Mutating a Nanobody Against a Solanoideae Disease Resistance Protein

The target is a disease resistance protein from Solanoideae, or possibly one domain of it.

Target sequence: MMVLLDSRLTEDPMPILGMLTNLRNLKFFRAYEGKEITCSDNSFSQLEILRLDCLENLERWHLATSAMPHIKGFAIHRCPKLKEIPERMKEVKITPFR

Starting nanobody sequence: EVQLVESGGGLVQPGRSLTLSCAASGFTVSDYIMGWYRQAPGKQRELVAAIGDELTYYIDSVRGRFTISRDNAKNSIYLQMNSLRPEDTALYYCARFVISARRSYLGTYWGQGTQVTVSS

Structure prediction before any mutation:
């Protein structure tokens, strides 16, 4: 499990985190202050659970068709400027937010 | 001591090619995600390309023109830059990514950079 708590990154961490071949669980809490995140082709190959919380400025999430091929659970809270999540993520089972 | 030393920059005409090199010391490049950043005058530094165990990443403006590679025997990474454009003019930095889930930290170590100038 990886948890980015209060990191307040200004650069999108997803291109780098998506290269981690052993990452199964990822939680963001106030971790990124930018407007966009990008999940590239074939990235997050082992990711099963994603939780996004308090990404105050996030407006756009670009999710490649082949990204997160094993995603099983998703939660998003307090991302007020993100009006729509990627279509594929609407079909993912909602996990408890802890 | 960790060091990243970039080389291979220069002045070239549009459409030409350059190969950037980054020699690393103080660590093994294959143990880390490595990358190239660039910073043009008056602009923020941007990630250009990254390489991990099985994946490469490129920003859209360089996809198909630039190729990142790694030579573990020389403890080095490279950026092959083909079909160069004036907009590729920048100071190019080699980077090592440091990721610590326990500290909630994603950090980047940069070298001093090598200048690429694309002009007629």
């Amino acid at each position: 499990m990886m948890v980015l708590l209060d990191s307040r990154l200004t650069e999108d961490p997803m291109p780098i985190l998506g290269m981690l071949t052993n990452l199964r669980n990822l939680k963001f809490f106030r971790a990124y202050e930018g407007k966009e995140i990008t999940c590239s082709d074939n990235s997050f190959s082992q990711l099963e659970i994603l939780r996004l919380d308090c990404l105050e400025n996030l407006e756009r999430w670009h999710l490649a068709t082949s990204a997160m091929p094993h995603i099983k659970g998703f939660a998003i809270h307090r991302c007020p400027k993100l009006k729509e999540i990627p279509e594929r993520m609407k079909e993912v089972k909602i996990t408890p937010f802890r | 001591e960790v060091q990243l030393v970039e080389s291979g920059g220069g002045l070239v005409q549009p459409g030409r090619s350059l190969t950037l090199s980054c020699a690393a010391s103080g660590f093994t490049v294959s143990d880390y995600i490595m990358g190239w950043y660039r910073q043009a005058p008056g602009k923020q530094r941007e990630l250009v390309a990254a390489i991990g165990d099985e994946l490469t990443y490129y920003i859209d403006s360089v996809r198909g023109r630039f190729t990142i590679s790694r030579d573990n025997a020389k403890n080095s990474i490279y950026l092959q830059m083909n079909s160069l454009r004036p907009e590729d003019t920048a100071l190019y930095y080699c980077a090592r990514f440091v990721i610590s889930a326990r500290r909630s930290y994603l950090g980047t170590y940069w070298g001093q950079g090598t200048q690429v100038t694309v002009s007629s």

Every structure and binding effect described here is a computed prediction, and nothing has been measured.

1. The binder's Ala101, in CDR3, rests against the target's Met2. If we introduce A101I, should we expect the starting design to improve? Yes, an improvement is expected. Ile101 keeps Met2 and also reaches the target's Met1, Leu20, Asn22 and Leu23. Elsewhere, binder Leu47 meets target Ile16, while binder Ile99 lets go of Met2. The larger side chain probably fills a mostly nonpolar space that alanine leaves open. This candidate becomes the reference, the design we build on and compare against.

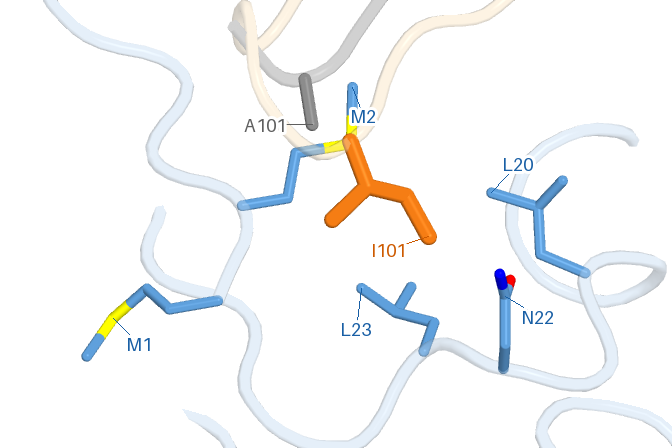
A101I beside target Met1, Met2, Leu20, Asn22 and Leu23, with the old binder laid onto the new pose, the old side chain gray, the new one orange and target residues blue. These views use one predicted model apiece and draw its polar contacts as dashes; a bond that most other predictions lack is treated as absent in the text.

2. Phe97, also in the binder's CDR3, lies against Ile16 on a target helix. What is your verdict on F97L: a help, a hindrance, or neither? A large hindrance is predicted, so Phe97 stays. Leu97 still contacts Ile16, and the backbone of binder Leu47 gains a hydrogen bond to target Glu11. The contacts do not explain the decline, though a flat ring may fit here better than a branched chain.

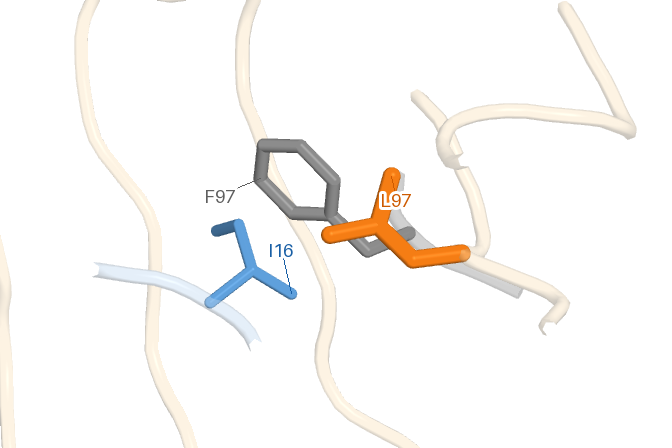
F97L beside target Ile16.

3. Leu106 in CDR3 only grazes the target's Met2, Pro13, Ile16 and Leu17. Does L106Y weaken binding? No, it is predicted to strengthen it. Tyr106 settles against target Leu9, Pro13, Ile16 and Leu17, and binder Ile99 regains Met2. The broad ring seems to cover a hydrophobic patch that leucine hardly reaches. The reference now carries A101I and L106Y.

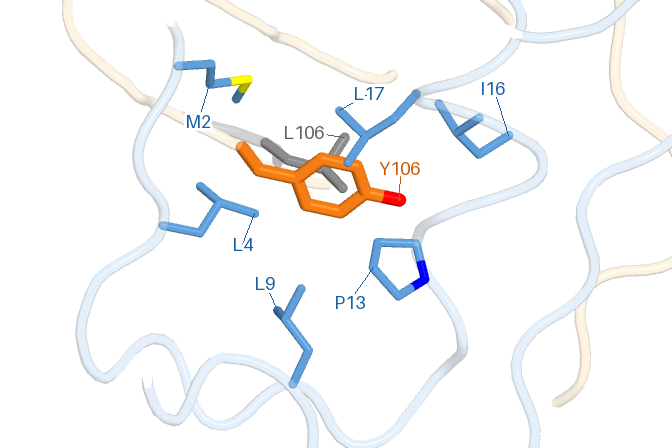
L106Y among target Met2, Leu4, Leu9, Pro13, Ile16 and Leu17.

4. In CDR2, Leu55 sits against the target's Met19 and Asn42. Should we expect a better binder from L55R? No, expect no meaningful change. Arg55 keeps those contacts and adds hydrogen bonds to the backbone of target Asp41 and Asn42. However, binder Arg45 loses its salt bridge to target Glu11, and binder Ile99 loses target Met2. The gains and losses may cancel, and we keep Leu55.

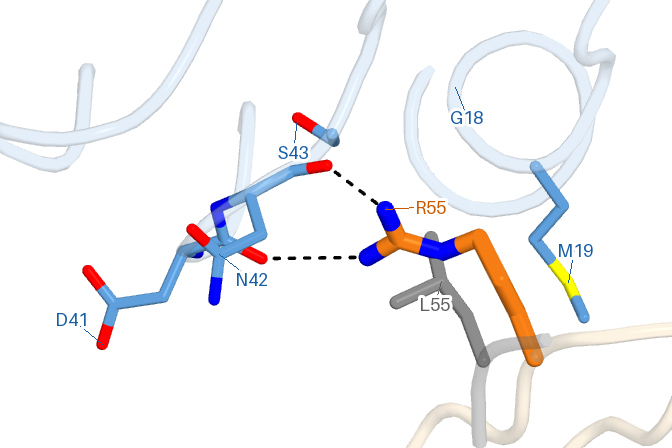
L55R near target Gly18, Met19, Asp41, Asn42 and Ser43.

5. Return to the binder's Phe97 and its partner, target Ile16. Would you call F97H a help, a hindrance, or neither? A help, by the prediction. His97 stays on Ile16, and Trp110 in the binder's framework now leans on target Glu11. Histidine preserves the flat ring that leucine lacks while being smaller and more polar than phenylalanine, which may let its neighbours settle more favorably. F97H joins A101I and L106Y in the reference.

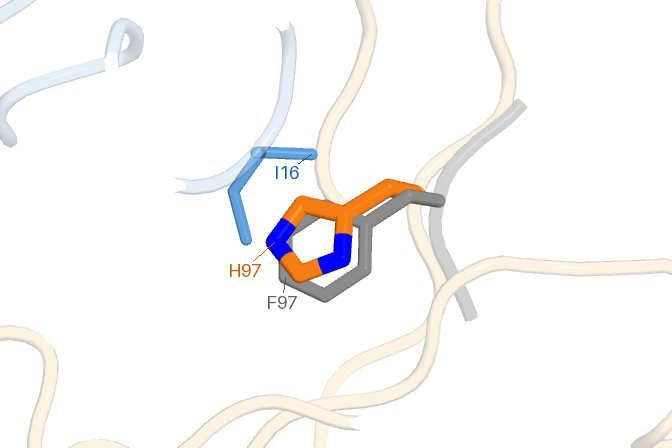
F97H beside target Ile16.

6. In this reference, binder Tyr106 contacts the target's Leu4, Leu9, Pro13, Ile16 and Leu17. Does the reversal Y106L weaken binding? Yes, in the model it does. Leu106 merely brushes the patch, and target Glu11 loses both its salt bridge to binder Arg45 and its contact with binder Trp110. This supports the idea that the ring's reach matters, with histidine as well as phenylalanine at position 97. Tyr106 stays.

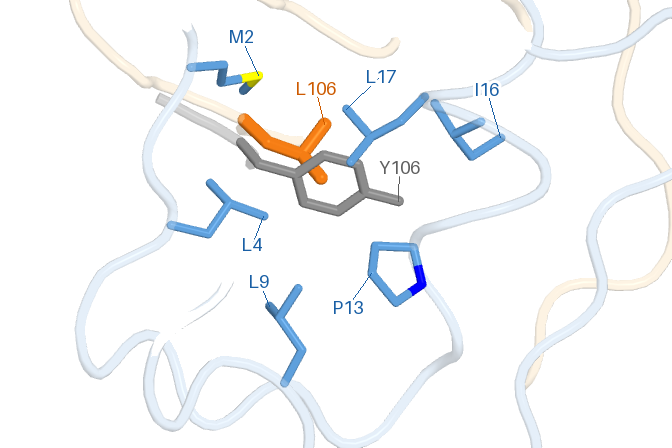
Y106L among target Met2, Leu4, Leu9, Pro13, Ile16 and Leu17.

7. Suppose we introduce L55K, replacing the CDR2 leucine that touches target Met19 and Asn42. Should the binder improve? No, little change is expected. Lys55 forms a hydrogen bond to the backbone of Asn42 but gives up leucine's packing, and binder Ile99 slips off target Met2. A polar contact apparently replaces the lost ones at about equal value, and the reference stands.

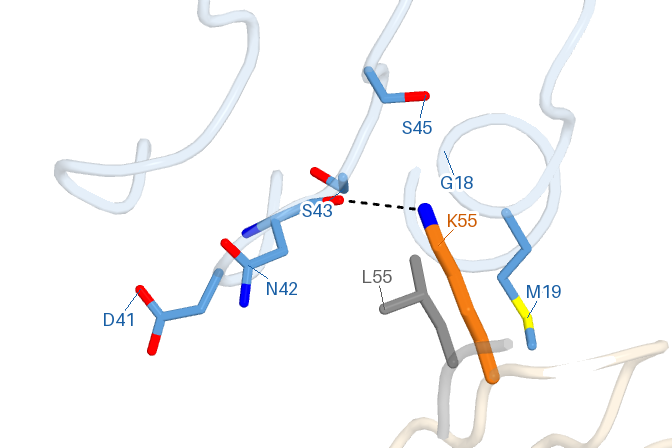
L55K near target Met19, Asp41, Asn42 and Ser43.

8. The mutation L55I puts an isomer in place of that same leucine, beside target Met19 and Asn42. Is it a help, a hindrance, or neither? Neither, really, as computed. Ile55 holds Met19 but not Asn42. Binder Arg45 gains packing against target Glu11, while binder Ile99 loses target Met2. Packing against Asn42 appears to be dispensable, and the mutation is not kept.

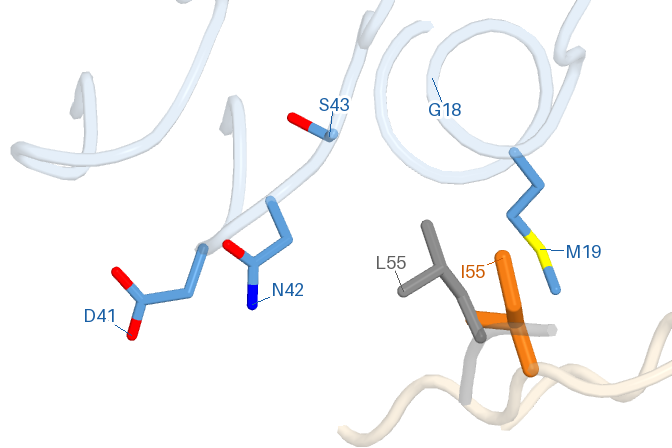
L55I near target Gly18, Met19, Asp41, Asn42 and Ser43.

9. Next door in CDR2, Thr56 makes only glancing contact with target Met19. Does T56L weaken binding? No, predicted binding looks unaffected. Leu56 is just as loosely associated with Met19. Extra hydrophobic surface presumably earns little unless it is buried against the target, and the reference keeps threonine.

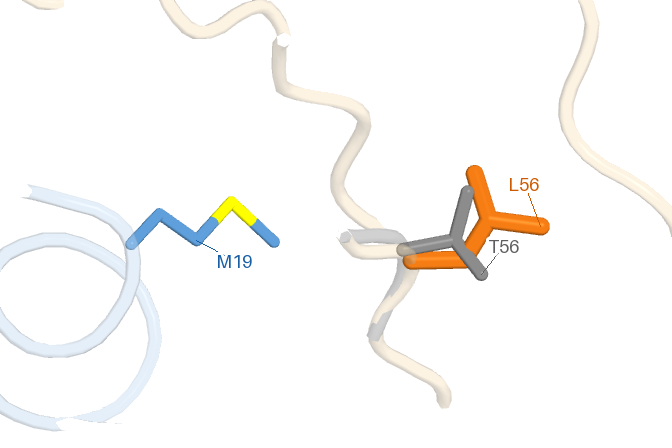
T56L near target Met19.

10. Val29, in CDR1, has no lasting contact with the target. If we make V29I, should we expect an improvement? No, expect about the same result. Ile29 does not engage the target either, so its added carbon probably lies outside the interface. Val29 remains.

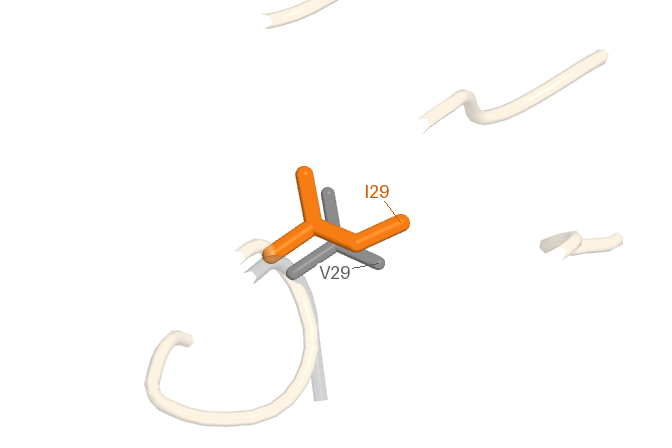
V29I, with no target residue close enough to draw.

11. Tyr105 in CDR3 just skims the target's Met2. How would you judge Y105R: helpful, harmful, or neither? Neither, according to the prediction. Arg105 skims Met2 in turn. When an aromatic ring and a charged chain serve equally, the position probably contributes little to the interface, even right beside binder Tyr106. The reference is unchanged.

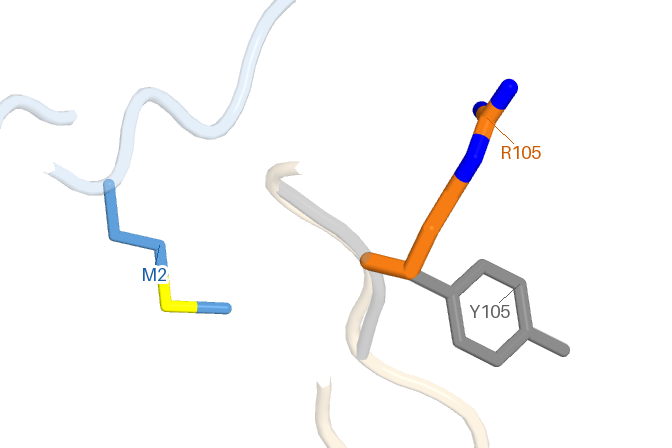
Y105R near target Met2.

12. Tyr57 of CDR2 lies against the target's Pro15 and Ser40. Does Y57F, which removes its hydroxyl, weaken binding? No, the modelled binding holds steady. Phe57 touches the same residues, suggesting that the hydroxyl adds little here. With nothing gained, Tyr57 stays.

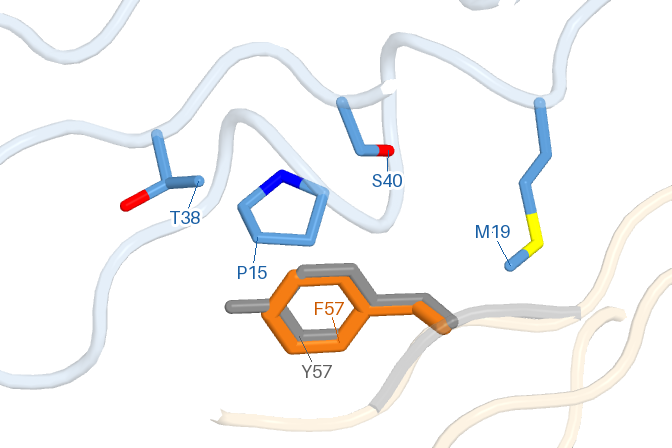
Y57F near target Pro15, Met19, Thr38 and Ser40.

13. Ile99 in CDR3 contacts the target's Met2 and Leu20. Would you expect I99V to improve the binder? No, no real change is predicted. The shorter Val99 keeps Leu20 and loses Met2, and binder Leu47 parts from target Ile16. The Met2 contact has come and gone in earlier candidates, so Leu20 is plausibly the more important partner. We retain Ile99.

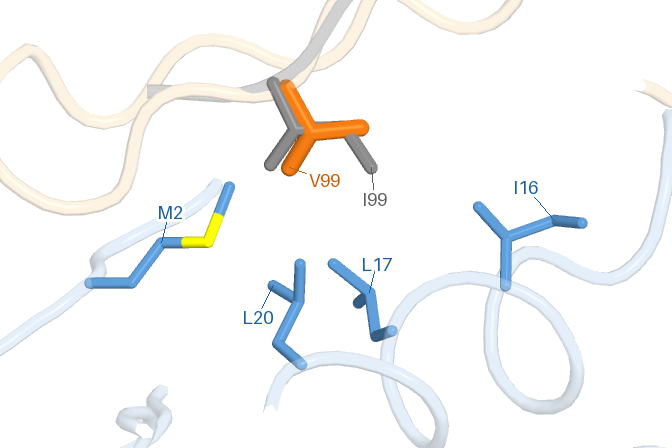
I99V among target Met2, Ile16, Leu17 and Leu20.

14. Gly52 in CDR2 has no side chain and scarcely meets target Met19. What is your verdict on G52R: help, hindrance, or neither? Neither, in the model. Arg52 lies along Met19 and hydrogen-bonds to its backbone, and binder Arg45 gains packing against target Glu11. But binder Leu55 loses target Met19 and Asn42, and binder Ile99 loses target Met2. Arginine seems to take over from Leu55 without adding anything overall, so Gly52 stays.

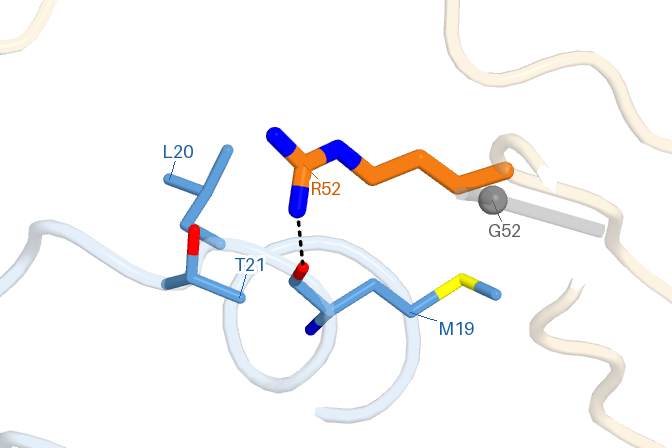
G52R near target Met19, Leu20 and Thr21.

15. Consider binder Ile99 again, resting on target Met2 and Leu20. Does I99K weaken binding? Yes, and the predicted loss is large. Lys99 hardly reaches Leu20, and binder Ile101 comes away from target Leu20, Asn22 and Leu23, although binder Ile33 picks up Leu20. Since valine is tolerated here, the likely trouble is placing a long, charged chain in a nonpolar site, which also unsettles the neighbouring contacts. The candidate is dropped.

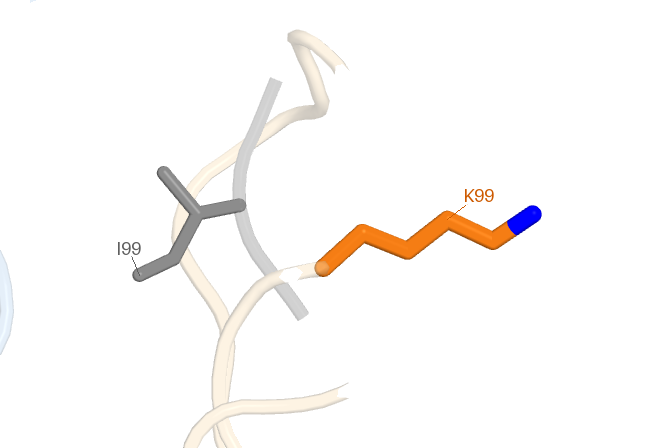
I99K, with the old binder laid onto the new pose and no target residue close enough to draw.

16. Back in CDR2, Tyr57 touches target Pro15 and Ser40. If we introduce Y57K, should we expect a gain? No, expect much the same binding. Lys57 instead contacts target Met19 and hydrogen-bonds to the backbone of target Asp41, while binder Leu55 loses target Asn42. This looks like an even exchange at a tolerant position, and it is not carried forward.

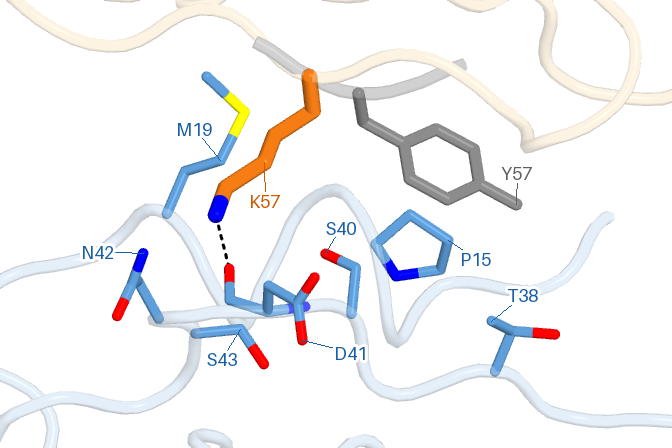
Y57K near target Pro15, Met19, Ser40, Asp41 and Asn42.

17. Take binder Gly52 once more, with its faint contact to target Met19. Does G52K help, hinder, or do neither? Neither, the prediction says. Lys52 makes little contact with Met19, binder Leu55 loses target Met19 and Asn42, and binder Arg45 gains packing against target Glu11. Like arginine, lysine may crowd Leu55 for no net benefit. The reference keeps glycine.

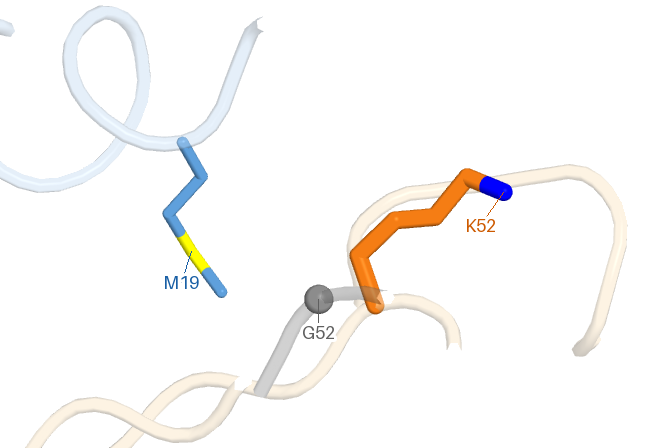
G52K near target Met19.

18. The binder's Tyr106 spans target Leu4, Leu9, Pro13, Ile16 and Leu17. Does Y106I weaken binding? Yes, it is predicted to. Ile106 holds Leu4, Ile16 and Leu17 but loses Leu9 and Pro13. Binder Ile99 also loses target Met2, and binder Trp110 loses target Glu11. With both leucine and isoleucine falling short, hydrophobicity alone seems insufficient without tyrosine's breadth. Tyr106 is retained.

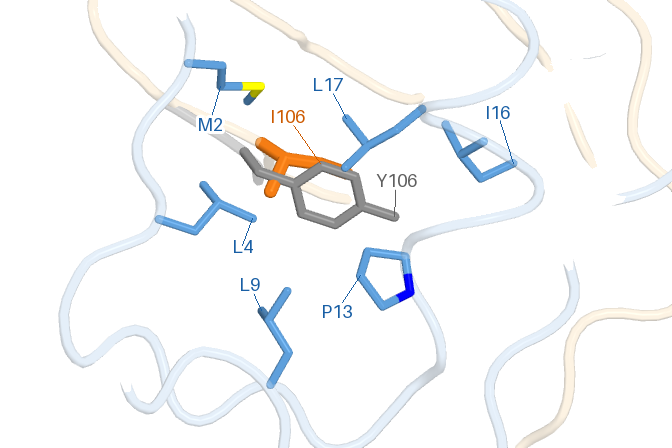
Y106I among target Met2, Leu4, Leu9, Pro13, Ile16 and Leu17.

19. His97 in CDR3 sits on target Ile16. If we introduce H97Y, should we expect the binder to improve? No, expect a decline. Tyr97 still touches Ile16, but binder Leu47 loses target Pro15 and Ile16, and binder Tyr57 loses target Ser40. The bulkier side chain may push these surfaces apart. Together with the phenylalanine and leucine results, this suggests that the site prefers a compact, flat ring. His97 stays.

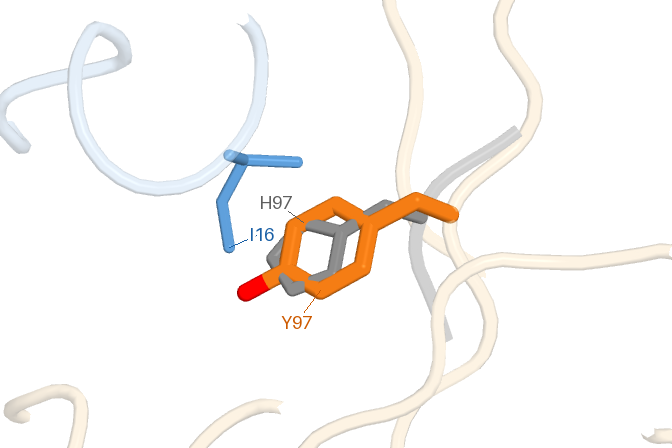
H97Y beside target Ile16.

The best design overall is candidate 5, which carries A101I, L106Y and F97H, all in CDR3. It is predicted to be a far better binder than the starting nanobody, and its interface is modelled with confidence.

Final nanobody sequence: EVQLVESGGGLVQPGRSLTLSCAASGFTVSDYIMGWYRQAPGKQRELVAAIGDELTYYIDSVRGRFTISRDNAKNSIYLQMNSLRPEDTALYYCARHVISIRRSYYGTYWGQGTQVTVSS

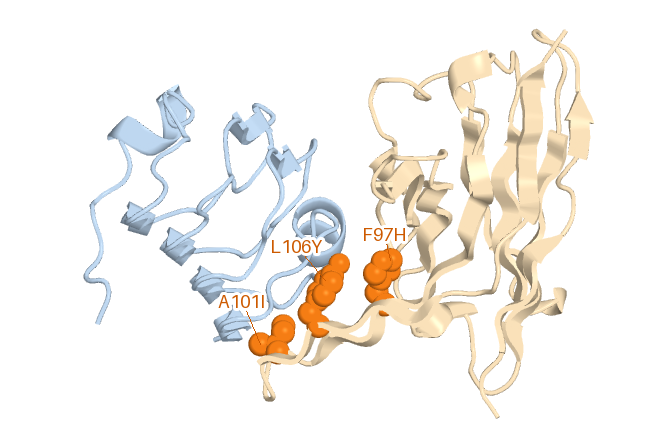
The whole final complex, with the target pale blue, the binder pale orange and the side chains from F97H, A101I and L106Y as orange spheres.

What, then, does this target want from a binder? The predictions favor a CDR3 that closely covers its hydrophobic surface. That means a broad aromatic side chain, tyrosine, at binder position 106, over target Leu4, Leu9, Pro13, Ile16 and Leu17. It means a substantial nonpolar one, isoleucine, at 101, against target Met2, Leu20, Asn22 and Leu23. Position 99 is served by isoleucine or valine against target Leu20, and position 97 does best with histidine's small ring against target Ile16.

Around this core, binder Ile33, Leu47 and Ala50 cover the target helix that bears Pro15, Ile16 and Met19. Binder Tyr37, Arg45 and Trp110 surround target Glu11, and binder Ser104 hydrogen-bonds to the backbone of target Val3. None of these binder residues is mutated here, so their individual worth is untested.

The predictions argue against lysine at binder position 99, leucine or tyrosine at 97, and leucine or isoleucine at 106. They are indifferent to the mutations tried at 29, 52, 55, 56, 57 and 105, where each new hydrogen bond comes with packing lost elsewhere. What they favor is a side chain that improves the fit to the nonpolar surface while leaving its neighbours' main contacts in place.